The target, the bacterial hydrogenase assembly protein HypC: MCVAIPSCIVVKEDLMAIVEVYGAQRRVSLLLLPEEVVVGDYVLVHAGFAIQKVDPAVGRESLDLFDQVLASMARTDHA

The starting binder, an antibody Fv: VH: QVQLVQSGAEVKKPGSSVKVSCKASGYNFSSSAISWVRQAPGQGLEWMGQILPIYDLTNYAQKFQGRVTITADKSTSTAYMELSSLRSEDTAVYYCARLDEDTVDQMALDYWGQGTTVTVSS VL: QSVLTQPPSASGTPGQRVTISCSGSSSNIGYGSVNWYQQLPGTAPKLLIYDDNKRHRGVPDRFSGSKSGTSASLAISGLQSEDEADYYCAAFDFKLQVGVFGGGIKLTVL

Modelled complex:
Amino acid sequence: MCVAIPSCIVVKEDLMAIVEVYGAQRRVSLLLLPEEVVVGDYVLVHAGFAIQKVDPAVGRESLDLFDQVLASMARTDHA
Amino acid sequence: QVQLVQSGAEVKKPGSSVKVSCKASGYNFSSSAISWVRQAPGQGLEWMGQILPIYDLTNYAQKFQGRVTITADKSTSTAYMELSSLRSEDTAVYYCARLDEDTVDQMALDYWGQGTTVTVSS
Amino acid sequence: QSVLTQPPSASGTPGQRVTISCSGSSSNIGYGSVNWYQQLPGTAPKLLIYDDNKRHRGVPDRFSGSKSGTSASLAISGLQSEDEADYYCAAFDFKLQVGVFGGGIKLTVL
């Protein structure tokens, strides 16, 4: 089962977008996305394309869960 | 080790179609994009299109829209490029190439097939 | 008529530094990243540089990439006879929504 980390749209112009996750920005194409998006929306990115819009609440929850997992792993890391 | 192995050379008549295969190994085929790039004799590289196999999503250069079909069979880790209504100017070497998953760059094609020569002549 | 413009040829002598250029637009090189490919006669292209200036695995450090605005350069220092090849820049064009290549530069080592 593959778990994708949603990326937040921070800049949009036509089919060009900049997305951000964990402070890293990526330039992505919106060409293959079947619906309109705006700044603040969350998308799944693959091969430089946004491929799916996700519910904002789901996007925030997914990032919160990844943050909790990463924090838990750091506290239990013996090396 | 990542490897892309293409089907053999083809000789075709004008008006026919050609379908070139690209069998991938050594990585997760479905998660990486495959691009098709051609090169006519003595000429430069020309991007034709790509597929994201996991989503079956394709993107084609406008020049080839309506004549090219790019598909993938995830069960055999094989991509295909079919070009229809062939003309003499379609004579070229056709390459498949894998997009590097570890970059944000849509054109970082890190592994290439050996190329397939397609000759269109009467 | 390539979307990315490269001069058709360049030359240098062994040991010299040569710079190979590529000119694009705000929708390709100016927006995203540029990549560089080497093609030796009779072979498939090989990725040299990705993300503007990062060397692909196994590429000698005498190859370096740079970008300024909508233009990019590939520099080859300590030029060697085996560097005689065709060189292509490549980018994704976010307005045309396709991959694009330069027309290629034939580098001759004299």

The site on HypC was made of several strands and their adjoining loops. The starting light chain covered M16 and the stretch from R27 to S29, the heavy chain met L32, I51 and the turn from H46 to G48, and both reached L31 and F49. Binder residues carry the prefix H: (heavy) or L: (light), so unprefixed names such as H46 and L31 belong to the target. Numbering is sequential along each chain.

Nothing was measured at the bench: all structures and effects on binding were predicted by a model.

## Round 1: L:Y31R

The L:Y31R variant was compared with the starting design, and its predicted binding was worse. In CDR-L1, the tyrosine had rested against M16 and R27 and hydrogen-bonded to the A17 backbone. Arginine kept a main-chain bond to R27 but exchanged the other contacts for a salt bridge with E13. The charge pair apparently could not repay the lost packing.

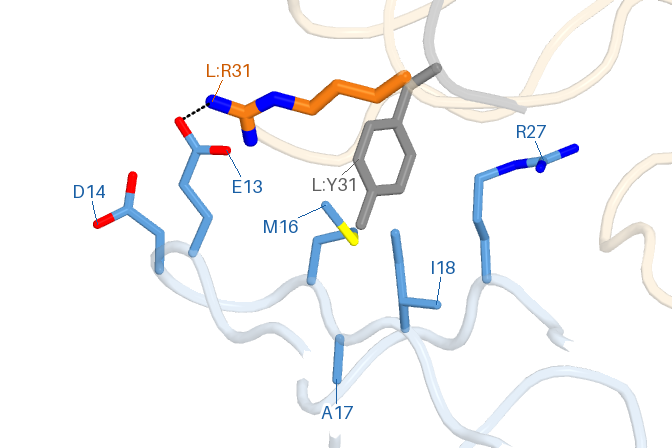
L:Y31R near E13, M16, A17 and R27, with the old side chain in gray, the new one in orange and target residues in blue. Each close-up shows one of several predicted models, with close polar atoms joined by dashes; only those that persist from model to model count as bonds in the text.

## Round 2: L:F94R

The takeaway for L:F94R was that predicted binding deteriorated sharply. This CDR-L3 phenylalanine had lain across M16, R27, V28 and S29. The variant could not be placed reliably on the target, so its contacts were unknown, but removing a broad ring and putting a positive charge near R27 were plausible causes.

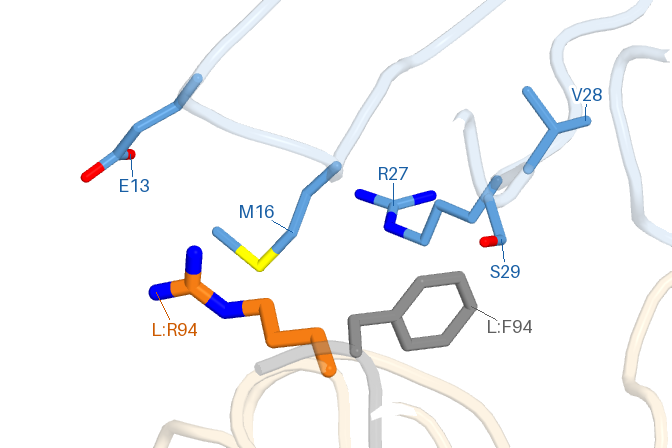
L:F94R laid onto the earlier design's pose, beside M16, R27, V28 and S29.

## Round 3: L:Y31F

With L:Y31F, the binder was predicted to hold the target more tightly. Removing the hydroxyl cost the hydrogen bond to A17, but the ring kept its contacts with M16 and R27 and now reached I18 as well. A polar group must shed water to enter an interface, and here nonpolar packing seemed the better bargain. The mutation was carried forward.

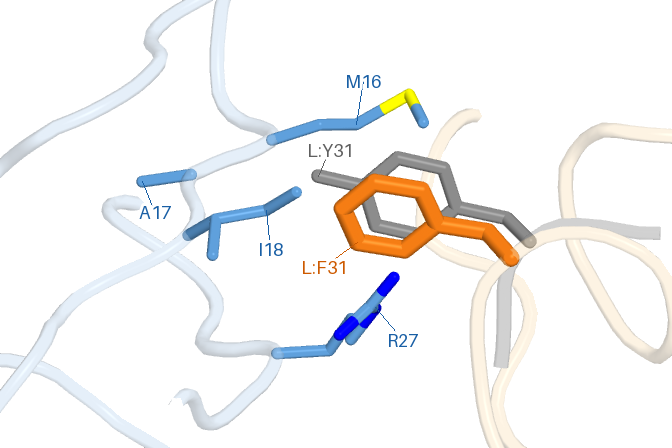
L:Y31F beside M16, A17, I18 and R27.

## Round 4: H:I54L + H:L57F

Set against the best design so far, H:I54L + H:L57F was judged better in predicted binding. Both positions lie in CDR-H2, where residue H:54 only grazed H46 before and after. H:L57 had touched L32 alone, whereas phenylalanine spanned L31, L32 and F49, although H:Q50 lost its contact with F49. Wider coverage of this hydrophobic patch was a likely explanation, but neither mutation was tested alone. Both were kept.

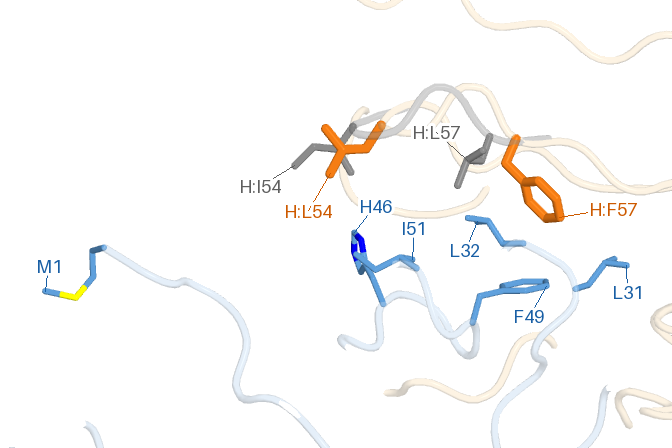
H:I54L + H:L57F with L31, L32, H46 and F49.

## Round 5: L:G32W

For L:G32W, the result was a steep fall in modelled binding. The CDR-L1 glycine had made only glancing contact with R27, and the tryptophan variant gave no trustworthy binding geometry. There may have been no room for so large a side chain, or the loop may have needed glycine's backbone freedom.

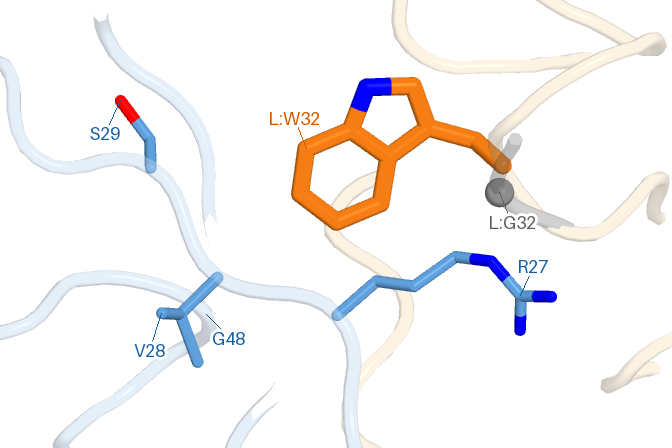
L:G32W near R27, V28, S29 and G48.

## Round 6: L:F31Y

Restoring tyrosine through L:F31Y was expected to loosen binding. In the best design so far, phenylalanine lay against M16, A17, I18 and R27. Tyrosine recovered its hydrogen bond to the A17 backbone but gave up packing with A17 and I18. This agreed with round 3: an extra hydrogen bond need not be a net gain.

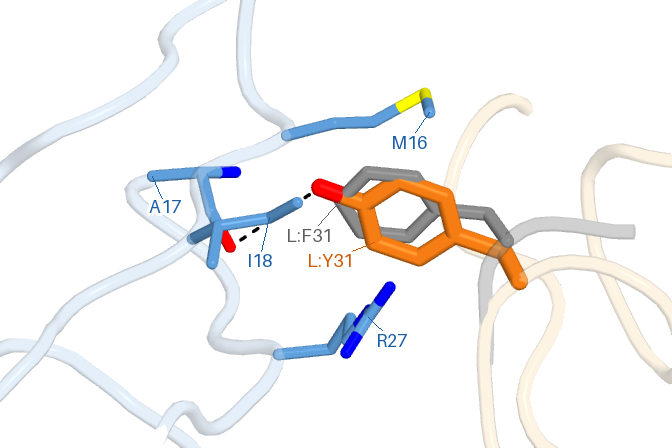
L:F31Y beside M16, A17, I18 and R27.

## Round 7: L:F31M

The L:F31M variant was weighed against the best design so far, and its computed binding was worse. Methionine preserved the main-chain bond to R27, but its side chain packed only against M16. Elsewhere, L:F92 gained contact with S29 and H:Q106 lost contact with F49. Hydrophobicity alone seemed insufficient, probably because a flexible chain covered this surface less well than a flat ring.

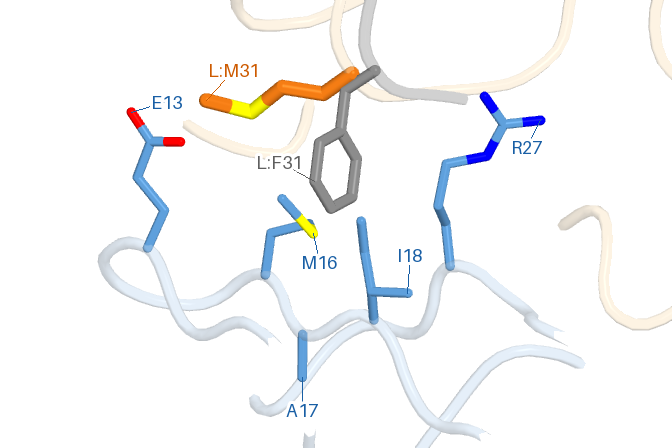
L:F31M near M16, A17, I18 and R27.

## Round 8: H:L52D

The upshot of H:L52D was that predicted binding deteriorated. The CDR-H2 leucine had sat against A47 and F49, whereas aspartate formed a hydrogen bond to H46. H:L54 gained contact with that histidine, but H:Y55 lost its bond to it, and H:F57 and H:N59 both let go of L31. A charge in this largely nonpolar setting appeared to unsettle the surrounding loop.

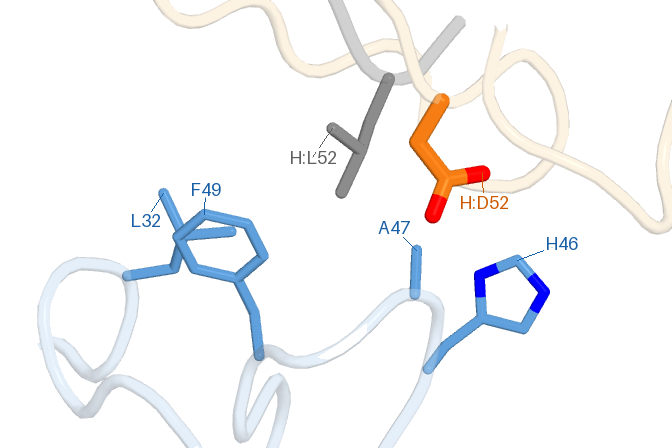
H:L52D among L32, H46, A47 and F49.

## Round 9: H:L99F

With H:L99F, the binder was predicted to hold the target about as well as the best design so far. Leucine and phenylalanine at this CDR-H3 position both touched only A47. The larger side chain found no new partner, which may explain the tie, and leucine stayed.

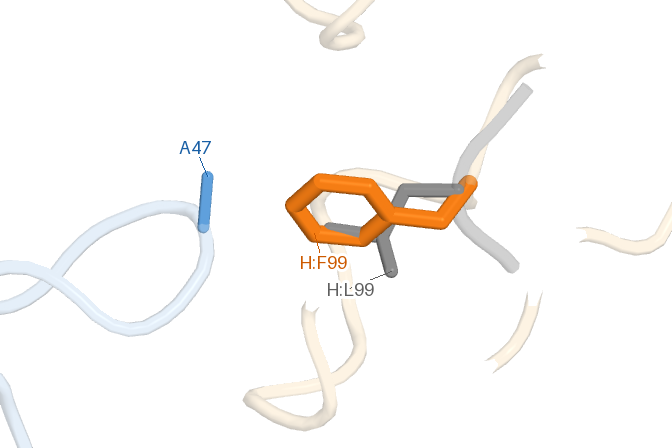
H:L99F next to A47.

## Round 10: H:L52M

Compared with the best design so far, H:L52M was judged roughly equivalent in modelled binding. Methionine kept F49 and traded A47 for L32, while H:Q106 gained a hydrogen bond to the R27 backbone. Together with the aspartate result, this suggested that nonpolar character mattered more here than exact shape. The mutation was not kept.

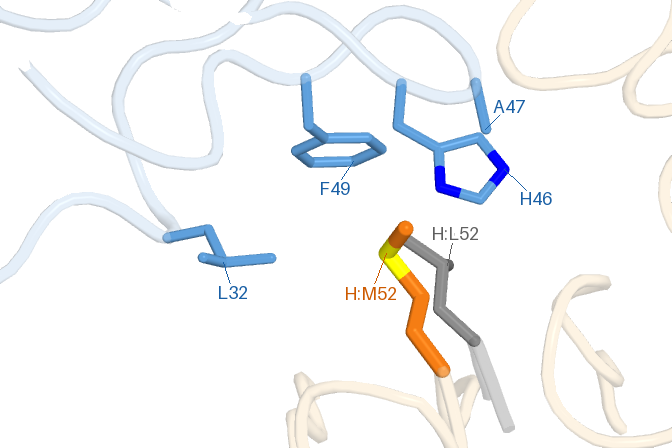
H:L52M among L32, H46, A47 and F49.

## Round 11: H:F57M

For H:F57M, predicted binding held steady. Methionine touched L32 and I51 in place of the ring's L31, L32 and F49. H:Q50 regained F49 and H:L52 reached H46, while H:S31 and H:Y55 lost their hydrogen bonds to H46. These gains and losses may have cancelled, and phenylalanine remained.

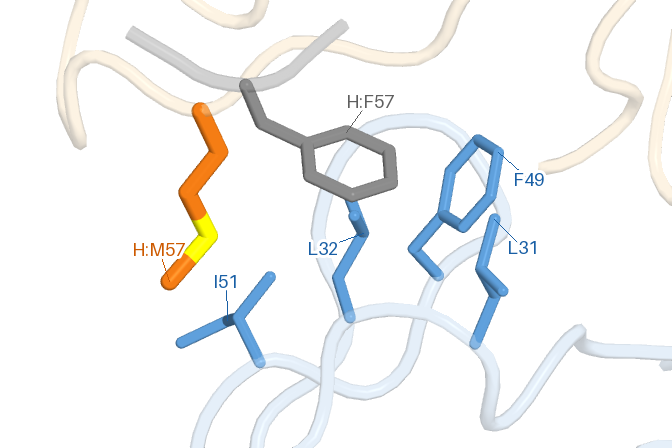
H:F57M with L31, L32, F49 and I51.

## Round 12: H:L99Q

The binder carrying H:L99Q was expected to bind more tightly. Glutamine preserved the packing against A47 and added a hydrogen bond to its backbone, and H:Q50 again met F49. Where phenylalanine's bulk had added nothing, an amide apparently satisfied a polar main-chain group. This mutation joined the best design so far.

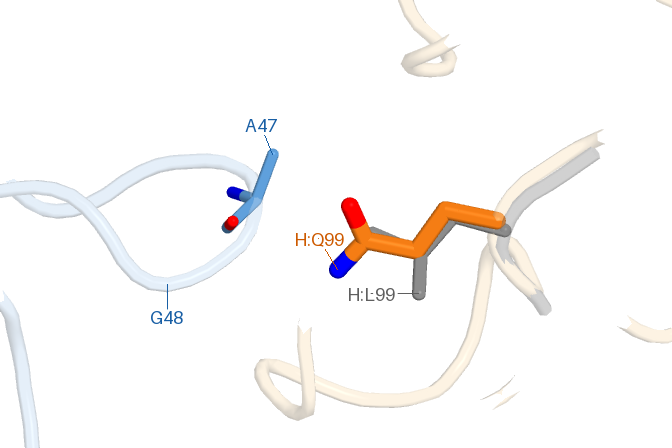
H:L99Q beside A47 and G48.

## Round 13: L:H56P

The L:H56P variant was assessed against the best design so far, and its predicted binding was about the same. Neither residue at this CDR-L2 position made lasting contact with the target, which probably explained why even a rigid proline was tolerated. Histidine was retained.

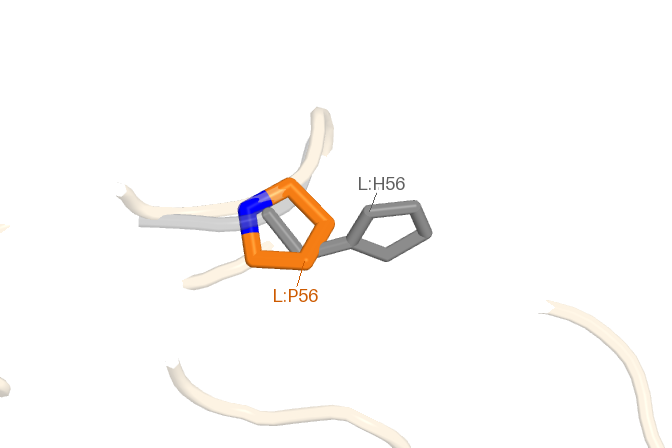
L:H56P, with no target residue close enough to be drawn.

## Round 14: L:F94D

The outcome for L:F94D was a large drop in computed binding. Aspartate formed a salt bridge with R27 and still touched M16 and R27, but no longer covered V28 or S29. H:Q106 gained a hydrogen bond to R27, while L:F31 lost its main-chain bond to that residue. Since both charges had now fared badly at L:94, loss of the broad nonpolar ring seemed the common cause.

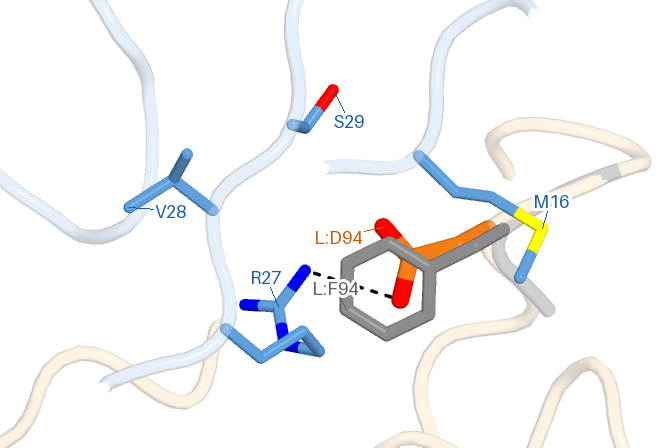
L:F94D beside M16, R27, V28 and S29.

## Round 15: H:Y55V

With H:Y55V, the binder was predicted to bind much like the best design so far. The CDR-H2 tyrosine had contacted L32, H46 and I51 and hydrogen-bonded to H46, whereas valine merely brushed L32 and I51. H:S31 also lost its bond to H46. New packing by H:L52 and H:L54 against H46, and by H:V104 against G48, may have compensated. Tyrosine stayed, though it seemed less essential than its contacts implied.

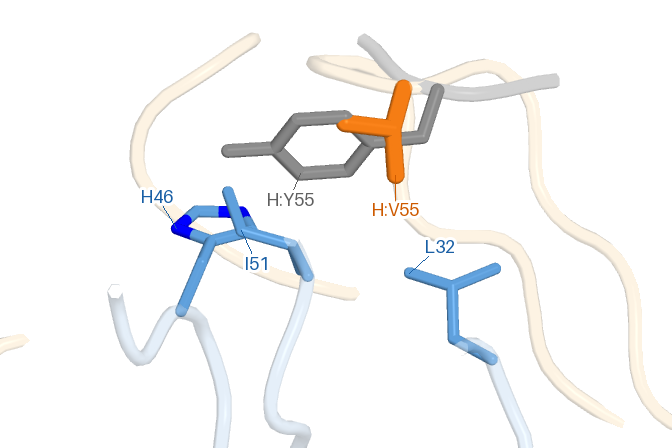
H:Y55V near L32, H46 and I51.

## Round 16: H:Q99W + H:Q106M

Set beside the best design so far, H:Q99W + H:Q106M was judged worse in predicted binding. The two CDR-H3 glutamines had hydrogen-bonded to the backbones of A47 and G48, respectively. Their replacements kept the local packing, and tryptophan added H46, but both bonds vanished, as did the contact of H:Q50 with F49. The turn appeared to prefer polar partners, although the cost could not be assigned to either mutation alone.

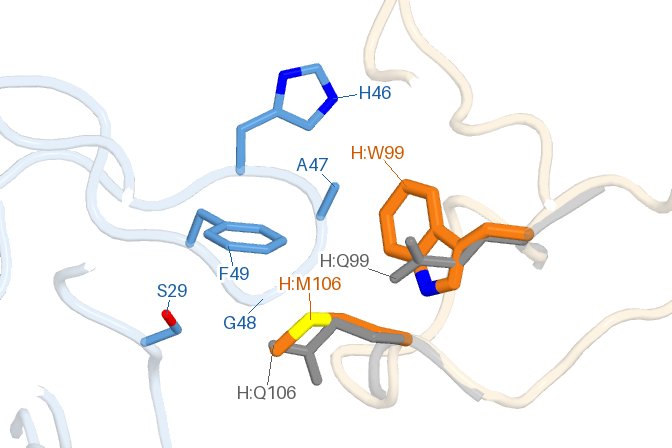
H:Q99W + H:Q106M around H46, A47, G48 and F49.

## Round 17: H:Y55I + H:N59D

The takeaway for H:Y55I + H:N59D was that modelled binding deteriorated greatly. Isoleucine, like valine, only skimmed L32 and I51. Further along CDR-H2, asparagine had lightly touched L31 and F49, and aspartate grazed only F49. H:L54 gained H46, but H:Q50 lost F49, H:F57 lost L31, and H:Q99 lost its bond to A47. The earlier tolerance of valine cast suspicion on the new charge, but H:N59D was never tested alone.

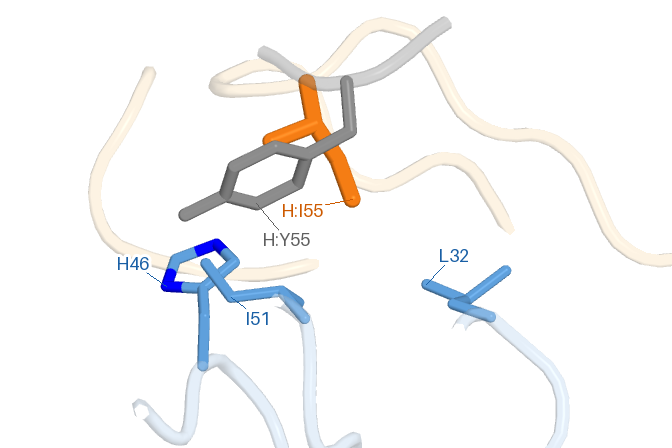
H:Y55I near L32, H46 and I51.

## Round 18: L:F92L + L:F94M

With L:F92L + L:F94M, the binder was expected to hold the target far more loosely. In CDR-L3, leucine lost the contact that L:F92 had made with F49, while methionine kept M16, R27 and V28 but missed S29. H:L52 and H:V104 gained contacts, but H:Y55 lost its bond to H46, H:Q106 its packing with G48, and L:F31 its packing with A17. Nonpolar substitutes apparently could not replace both rings at once, though their separate costs remained unknown.

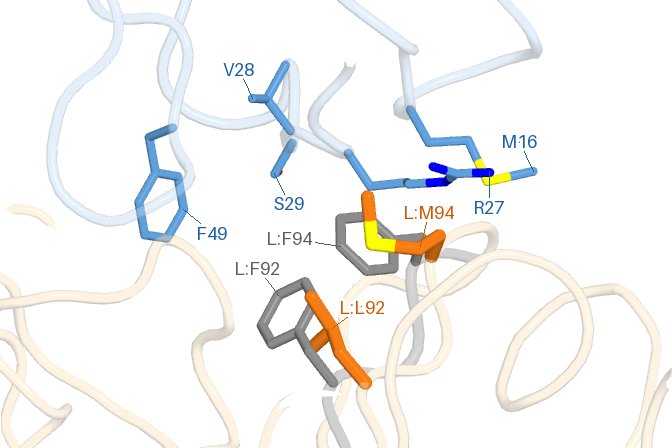
L:F92L + L:F94M with M16, R27, V28, S29 and F49.

## The resulting design

The best design overall came from round 12: VH: QVQLVQSGAEVKKPGSSVKVSCKASGYNFSSSAISWVRQAPGQGLEWMGQILPLYDFTNYAQKFQGRVTITADKSTSTAYMELSSLRSEDTAVYYCARQDEDTVDQMALDYWGQGTTVTVSS VL: QSVLTQPPSASGTPGQRVTISCSGSSSNIGFGSVNWYQQLPGTAPKLLIYDDNKRHRGVPDRFSGSKSGTSASLAISGLQSEDEADYYCAAFDFKLQVGVFGGGIKLTVL

It carried L:Y31F + H:I54L + H:L57F + H:L99Q and was predicted to bind far better than the starting design. Its interface was modelled with moderate confidence.

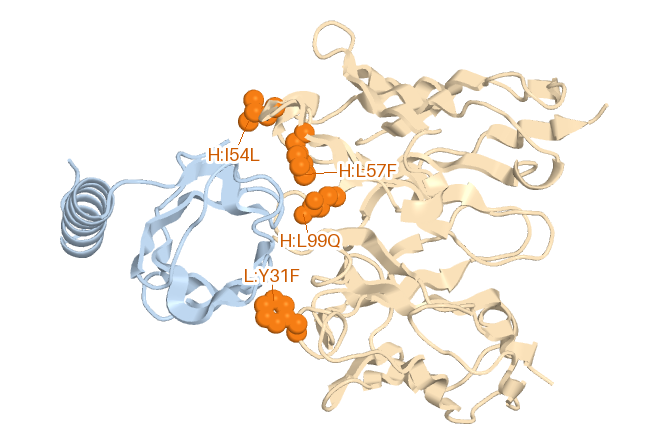
The whole final complex, with the target in pale blue, the binder in pale orange and side chains that differ from the start as orange spheres.

## What HypC wants from a binder

On the surface around M16 and R27, the predictions favored aromatic rings, with phenylalanine at both L:31 and L:94. Around L31, L32 and F49, they favored nonpolar side chains but allowed more freedom of shape: leucine or methionine at H:52, and phenylalanine or methionine at H:57. At the backbone of A47 and G48, they favored hydrogen-bonding amides, most clearly glutamine at H:99. The case for keeping H:Q106 and L:F92 rested on paired mutations, while H:55 tolerated valine and L:56 tolerated proline.

The predictions disfavored the charges tried at L:31, L:94 and H:52, even where a salt bridge formed, and possibly aspartate at H:59. They also argued against tyrosine or methionine at L:31, a bulky replacement for L:G32, and giving up either both CDR-L3 rings or both CDR-H3 glutamines.